Client: The target is the endolytic transglycosylase MltG from an Actinomycetes bacterium: MLVIASMVEKEAIAPDERPKIAAVIYNRLHARMPLGIDATIRYALNVPGTQPLHQSQLANPTPYNTRLHAGLPPGPIANPGLASIQAAAHPAHVDYLYFVRKPDKVHHFFTASFAAFQAYASSHGF

The starting nanobody, numbered sequentially, is: QVQLQESGGGLVQAGGSLRLSCAASGSLSSNNAMGWYRQAPGKQRELVAAIISDGSANYANSVKGRFTISRDNAANTVYLQMNSLKPEDTAVYYCNVFEQVSINTVEQYWGQGTQVTVSS

A model of the two together, with the target as the first chain:
């Protein structure tokens, strides 16, 4: 739970979306999908959020690399706040697997369908 | 970066068949779709078919039953088998790759296009 909460802490922007982001993490774990949370790579390699990740860093075989490995990273990647801990303990009751930031740069479009995700991203200039 | 190499277009008589292929260079994330769009002169580009990395496929209504999309995940290559071709299928066909590169980041890539011309 603390590992999941630390990833929610790093991914959430809008406060009301924390339970939905937690749900995506749990749903990907159940589906054995890679989490793809680049903050886990940044943690393992001490790369600040202000710097782009290079190709060699994205390919690094660290157990924290959630692009390459299904499952949780070996440990927490941040000290999560209470709201992120609560969201990890009480995820939203949804089947979402994908999300992408909306044009307002605060909220996300969530979906369980890769086809719907692709359609949304294409129509909004991704 | 992903680069796309298309092949297989050309001129064919109505009722004939063509097979398009598109190979993606570089690494793709596990969450991706490969597919084909087409654009006829004076028309908007339209989805023809797409296939997700898990093998799930979807088709435009105008090509269902005639076109079959498939992929080789090991080779990052998508194929479009086009049977029972009609003059209305004449268009430039574009390979498309859509990938989720991280949980909240997507990338989209396009081929240069290959002409398919169906003569009556």
């Amino acid at each position: 739970m603390l590992v999941i909460a630390s990833m929610v802490e790093k991914e959430a922007i809008a406060p009301d979306e924390r339970p939905k982001i937690a749900a995506v993490i749990y749903n990907r774990l159940h589906a054995r999908m890679p989490l793809g949370i680049d903050a886990t790579i940044r943690y393992a390699l001490n790369v600040p959020g202000t710097q782009p990740l290079h190709q060699s860093q994205l390919a690094n075989p660290t157990p924290y690399n959630t692009r390459l490995h299904a499952g949780l990273p070996p440990g927490p990647i941040a000290n999560p706040g209470l709201a992120s801990i609560q969201a990890a303990a009480h995820p939203a009751h949804v089947d979402y697997l994908y999300f992408v930031r909306k044009p307002d740069k605060v909220h996300h479009f969530f979906t369980a369908s890769f086809a719907a995700f692709q359609a949304y991203a294409s129509s909004h200039g991704f | 970066q992903v680069q796309l190499q298309e092949s297989g277009g050309g001129l064919v008589q109505a009722g004939g068949s063509l097979r398009l292929s598109c190979a993606a260079s570089g690494s793709l994330s596990s969450n991706n779709a490969m597919g084909w769009y087409r654009q006829a002169p004076g028309k908007q580009r339209e989805l023809v078919a797409a296939i997700i990395s898990d093998g799930s496929a979807n088709y435009a209504n105008s090509v269902k039953g005639r076109f079959t999309i498939s992929r080789d995940n090991a080779a990052n290559t998508v194929y479009l088998q086009m049977n029972s071709l009609k003059p209305e299928d004449t268009a430039v066909y574009y390979c498309n790759v859509f990938e989720q590169v991280s949980i909240n980041t997507v990338e989209q890539y396009w081929g240069q296009g290959t002409q398919v011309t169906v003569s009556s």

Consultant: All structures and binding effects here are computed predictions, not measurements.

Client: Should F98Y go into affinity maturation? The binder's Phe98, in CDR3, packs against the target's helical residues Phe114, Phe117, Gln118 and Ala121.

Consultant: No, it is predicted to undermine binding, so the starting design remains the template, our best so far. The variant has no reliable pose. This largely nonpolar patch may not accommodate an added hydroxyl.

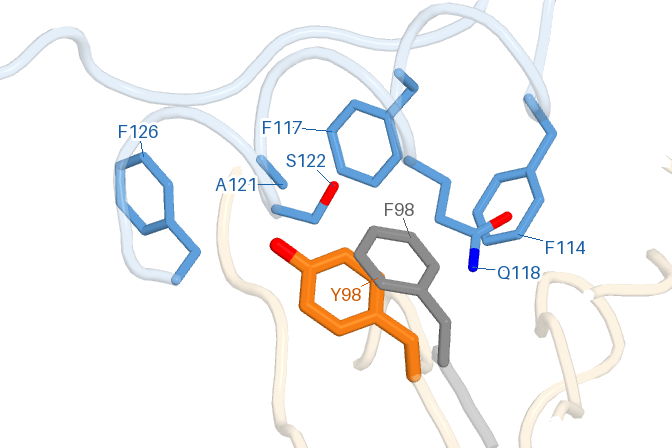
F98Y beside target Phe114, Phe117, Gln118 and Ala121, with the old side chain gray, the new one orange and target residues blue. Throughout, dashed lines are the polar contacts of just the one model drawn; the text goes by what most predictions agree on, which may be fewer bonds.

Client: The binder's Asn31, in CDR1, rests on target Phe114. Will the target be bound less tightly after N31P?

Consultant: No, more tightly, the predictions say, and this becomes the template. Pro31 keeps the Phe114 contact and reaches target Tyr98. Its nonpolar ring probably suits these aromatics and may stiffen the loop.

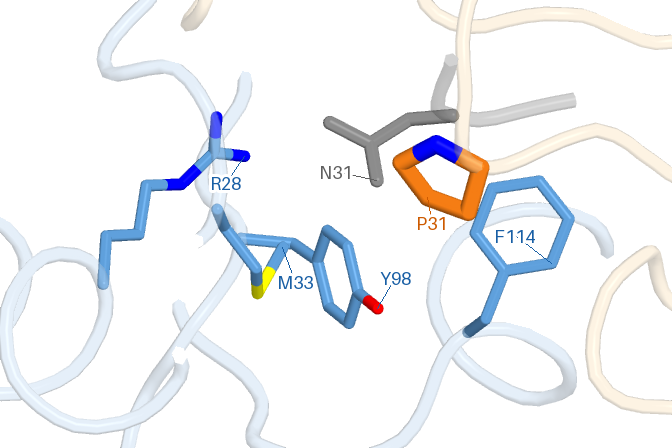
N31P with target Tyr98 and Phe114.

Client: In CDR3, Val106 packs on target Phe117 and Phe126, while Gln108 now only grazes Ser122 and Phe126. Is the variant with V106P and Q108F worse at binding than the template?

Consultant: No, it's predicted to be better, and both replacements carry forward. Pro106 adds target Val100 and Ala121, and Phe108 lies against Ala121, Ser122 and Phe126. Binder Tyr37 and Ser102 gain hydrogen bonds to target Ser122 and Asp38, respectively, while binder Val101 trades its backbone hydrogen bond to Arg67 for packing. Fuller nonpolar coverage may explain the gain, but neither replacement can be credited alone.

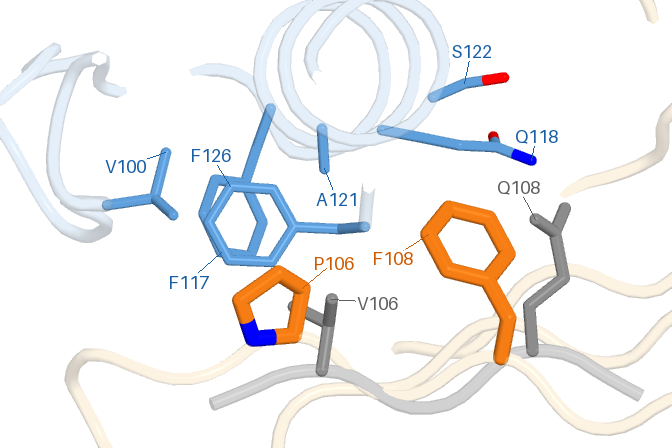
V106P and Q108F with target Val100, Phe117, Ala121, Ser122 and Phe126.

Client: Binder Phe98 sits on its helical patch. Ile103, also in CDR3, packs on target Arg28, Gly36, Ile37 and Phe99, with a backbone-to-backbone hydrogen bond to Gly36. What do F98M and I103K together do to affinity?

Consultant: They lower predicted affinity sharply, leaving no trustworthy pose. Losing the aromatic ring could be costly, as could placing a positive charge among nonpolar groups near target Arg28.

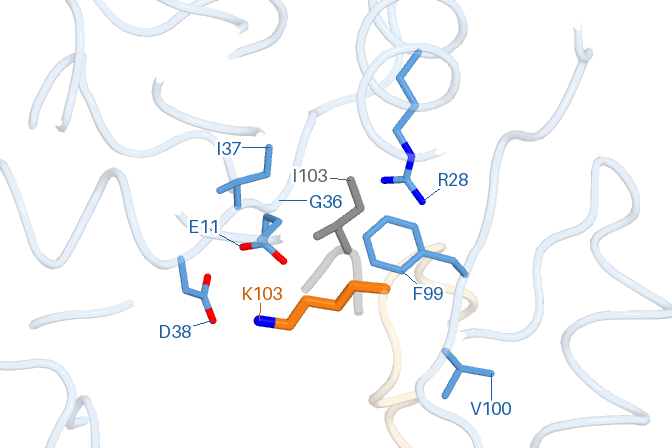
I103K overlaid on the template's pose, near target Arg28, Gly36, Ile37 and Phe99.

Client: Beside Ile103 and its pocket, binder Asn104 hydrogen-bonds to target Glu11 and touches Phe99. Is the variant with I103F and N104S worth pursuing?

Consultant: No, it's expected to bind worse. Phe103 reaches further, to target Glu11, Ile21, Val24 and Ile25, but Ser104 keeps only Phe99, and binder Ser102 loses its bond to Asp38. The larger ring may displace the loop, or the lost hydrogen bonds may outweigh the extra packing.

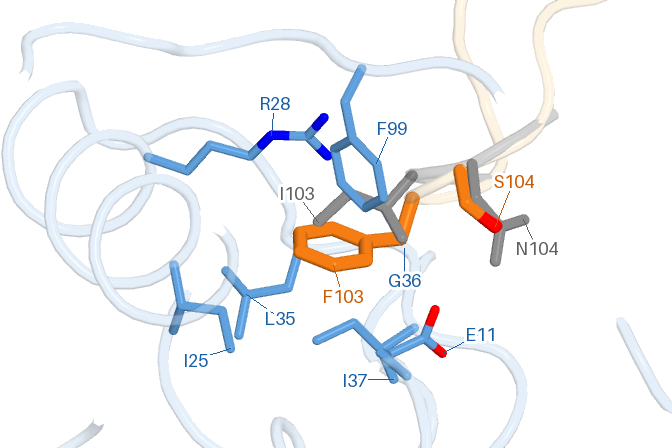
I103F and N104S among target Glu11, Ile25, Arg28, Ile37 and Phe99.

Client: Binder Pro31 touches target Phe114, and Ile103 fills the site by Ile37 and Phe99. Gain, loss or no change from P31F with I103R?

Consultant: A large predicted loss, with no dependable pose. Arginine, like lysine, may be a poor match for that site, though exchanging proline for bulky phenylalanine could also disturb CDR1.

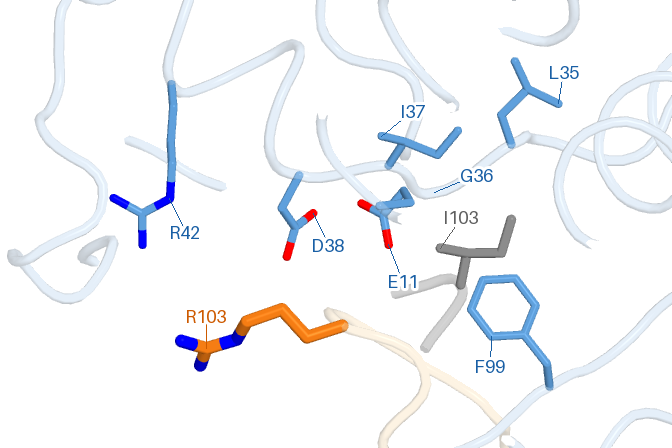
I103R overlaid on the template's pose, near target Glu11, Ile37, Asp38 and Phe99.

Client: Ala33, in CDR1, only brushes target Phe114 and Gln118. Gln100, in CDR3, hydrogen-bonds to target Arg28 and packs on Phe117. Should A33S and Q100E go into affinity maturation?

Consultant: Yes, the pair boosts predicted binding and joins the template. Ser33 hydrogen-bonds to Gln118, while Glu100 forms a salt bridge with Arg28 and packs on target Tyr98 and Phe117. Binder Val101 regains its backbone bond to Arg67, and Asn104 leaves Glu11 for target His108 and the Arg101 backbone. Better polar pairing is a plausible cause, although each replacement's share is unknown.

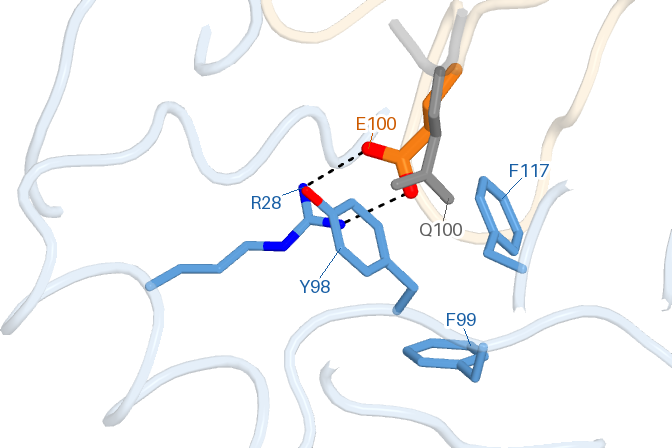
Q100E with target Arg28, Tyr98 and Phe117.

Client: Besides those new bonds, binder Asn104 touches target Phe99, while binder Phe108 covers Gln118, Ala121, Ser122 and Phe126. Will the target be bound less tightly after N104K and F108H?

Consultant: No, about equally tightly in the predictions, so the template stays. Lys104 keeps Phe99, forms a salt bridge with target Glu11 and hydrogen-bonds to its backbone. The binder's new His108 gives up the packing and hydrogen-bonds to Ser122. Gains and losses may cancel, or both positions may simply be tolerant.

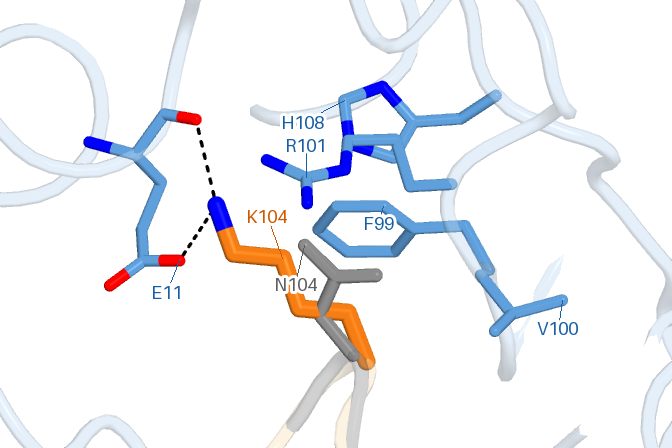
N104K with target Glu11, Phe99, Arg101 and His108.

Client: Ile52, in CDR2, packs on target Phe114, and Ile103 still lies against Arg28, Gly36, Ile37 and Phe99. Is the variant with I52V and I103S worse at binding than the template?

Consultant: Yes, it's predicted to be worse. Val52 still reaches Phe114. Ser103 keeps the backbone pairing with Gly36 and adds another hydrogen bond there, but packs only on Ile37. Binder Asn104 also loses target His108. An underfilled pocket is a likely cause, though the shorter Val52 may contribute.

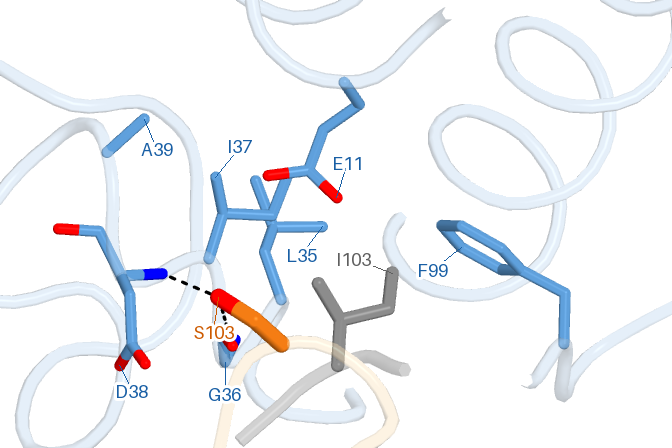
I103S with target Gly36, Ile37 and Phe99.

Client: In the current template, binder Phe98 still contacts target Phe114, Phe117, Gln118 and Ala121. What does F98Y do to affinity here?

Consultant: It lowers predicted affinity greatly. Tyr98 touches the same residues, and binder Asn104 even gains a backbone bond to target Phe99, so the contacts don't explain the drop. Possibly the hydroxyl is shielded from water without finding a partner.

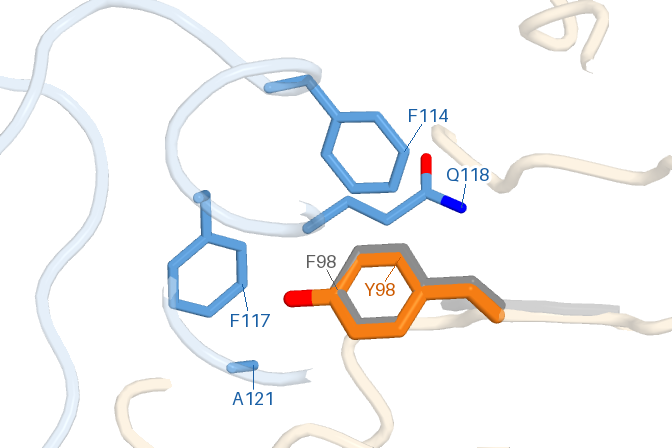
F98Y with target Phe114, Phe117, Gln118 and Ala121.

Client: Binder Phe98 covers that patch, and Asn104 bonds to target His108 and the Arg101 backbone. Is the variant with F98I and N104D worth pursuing?

Consultant: No, it's expected to bind far worse. Ile98 touches only Gln118, and Asp104 loses those bonds while bringing a negative charge close to target Glu11. Binder Ser33 and Val101 lose their hydrogen bonds too. Poor packing and charge repulsion could both contribute.

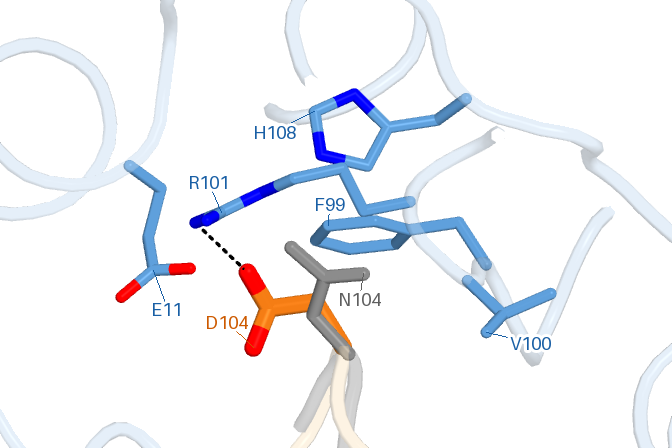
N104D with target Glu11, Phe99, Arg101 and His108.

Client: From the same Phe98 and Asn104 contacts, is it gain, loss or no change with F98M and N104D?

Consultant: A large predicted loss. Met98 retains target Phe114, Phe117 and Gln118 but misses Ala121. Asp104 again sits near Glu11, and the same hydrogen bonds disappear. Methionine covers more of the patch than isoleucine without rescuing the variant, so the aspartate, the missing ring or both may be responsible.

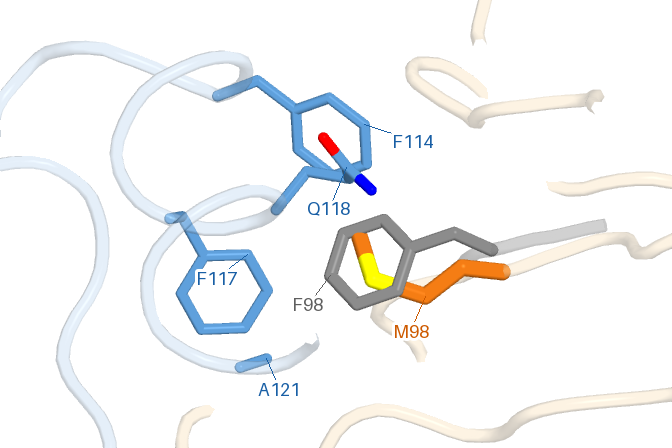
F98M with target Phe114, Phe117, Gln118 and Ala121.

Client: In CDR3, Phe98 lies on the target helix and Ser102 hydrogen-bonds to target Asp38. Should F98V and S102T go into affinity maturation?

Consultant: No, they seem to undermine binding severely in the predictions. Val98 reaches only Gln118, and Thr102 packs on Asp38 and Arg67 without the hydrogen bond. Binder Asn104 switches back to target Glu11. Valine is probably too small for the patch, though threonine's part can't be separated.

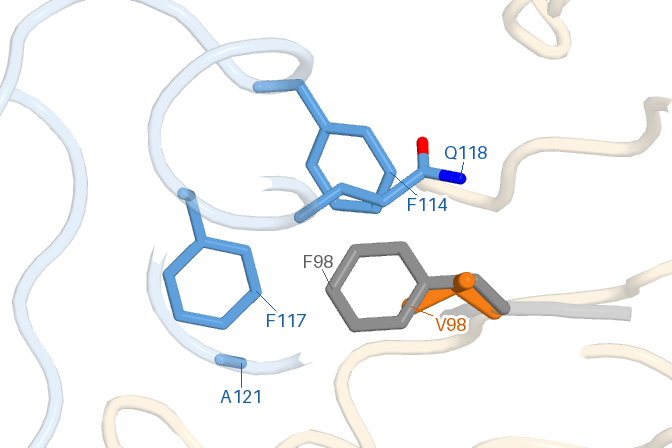
F98V with target Phe114, Phe117, Gln118 and Ala121.

Client: Binder Phe108 packs on target Gln118, Ala121, Ser122 and Phe126. Will the target be bound less tightly after F108T?

Consultant: No, predicted binding is about the same, and the template keeps phenylalanine. Thr108 exchanges the packing for a hydrogen bond to the Phe126 backbone. Together with the histidine variant, this suggests the position doesn't need a large nonpolar ring.

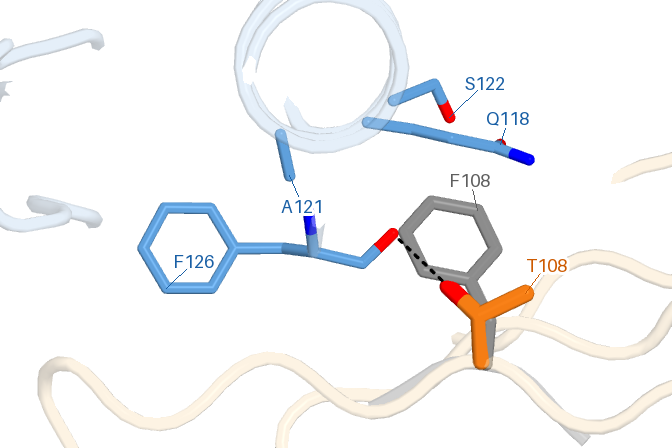
F108T with target Gln118, Ala121, Ser122 and Phe126.

Client: Binder Ser102 hydrogen-bonds to target Asp38. Is the S102D variant worse at binding than the template?

Consultant: Yes, the predictions make it worse. Asp102 bonds to the Asp38 backbone, but its charge sits close to both Asp38 and target Glu11. Repulsion probably outweighs that bond, and neighboring binder Ile103 loses its packing on Gly36.

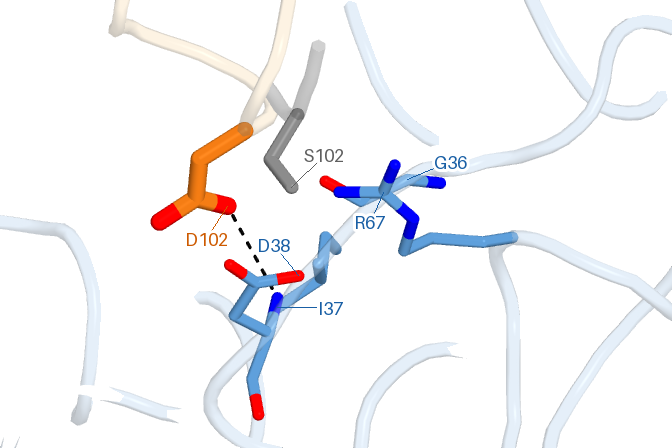
S102D with target Gly36, Ile37, Asp38 and Arg67.

Client: Which design comes out best overall?

Consultant: The template carrying N31P, A33S, Q100E, V106P and Q108F. It has a confidently modelled interface and is predicted to bind far better than the start: QVQLQESGGGLVQAGGSLRLSCAASGSLSSPNSMGWYRQAPGKQRELVAAIISDGSANYANSVKGRFTISRDNAANTVYLQMNSLKPEDTAVYYCNVFEEVSINTPEFYWGQGTQVTVSS

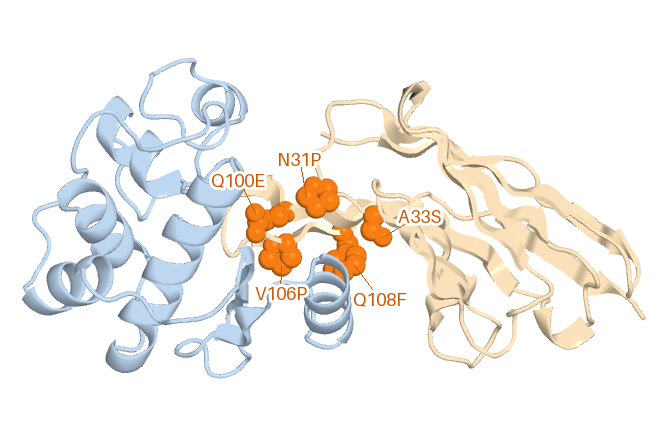
The final complex, with the target pale blue, the binder pale orange and side chains that differ from the start as orange spheres.

Client: What does this target want from a binder?

Consultant: The predictions favor an interface carried mainly by CDR3, with phenylalanine at binder position 98 against the target's Phe114 and Phe117. They also favor isoleucine at 103, packing on target Ile37 and Phe99 and pairing backbones with Gly36, although its alternatives all come with a second replacement.

Around that core, they favor prolines at binder positions 31 and 106 against target aromatics, Ile52 on Phe114, Glu100 opposite Arg28, and small hydrogen-bonding serines at 33 and 102, facing Gln118 and Asp38. Binder position 108 accepts polar or aromatic side chains, and 104 appears to suit asparagine or lysine.

They argue against tyrosine or nonaromatic side chains at binder position 98, and against positively charged, small polar or bulkier ones at 103. They also disfavor aspartate at 102 and probably 104, where the target's Glu11 and Asp38 make the surface negative.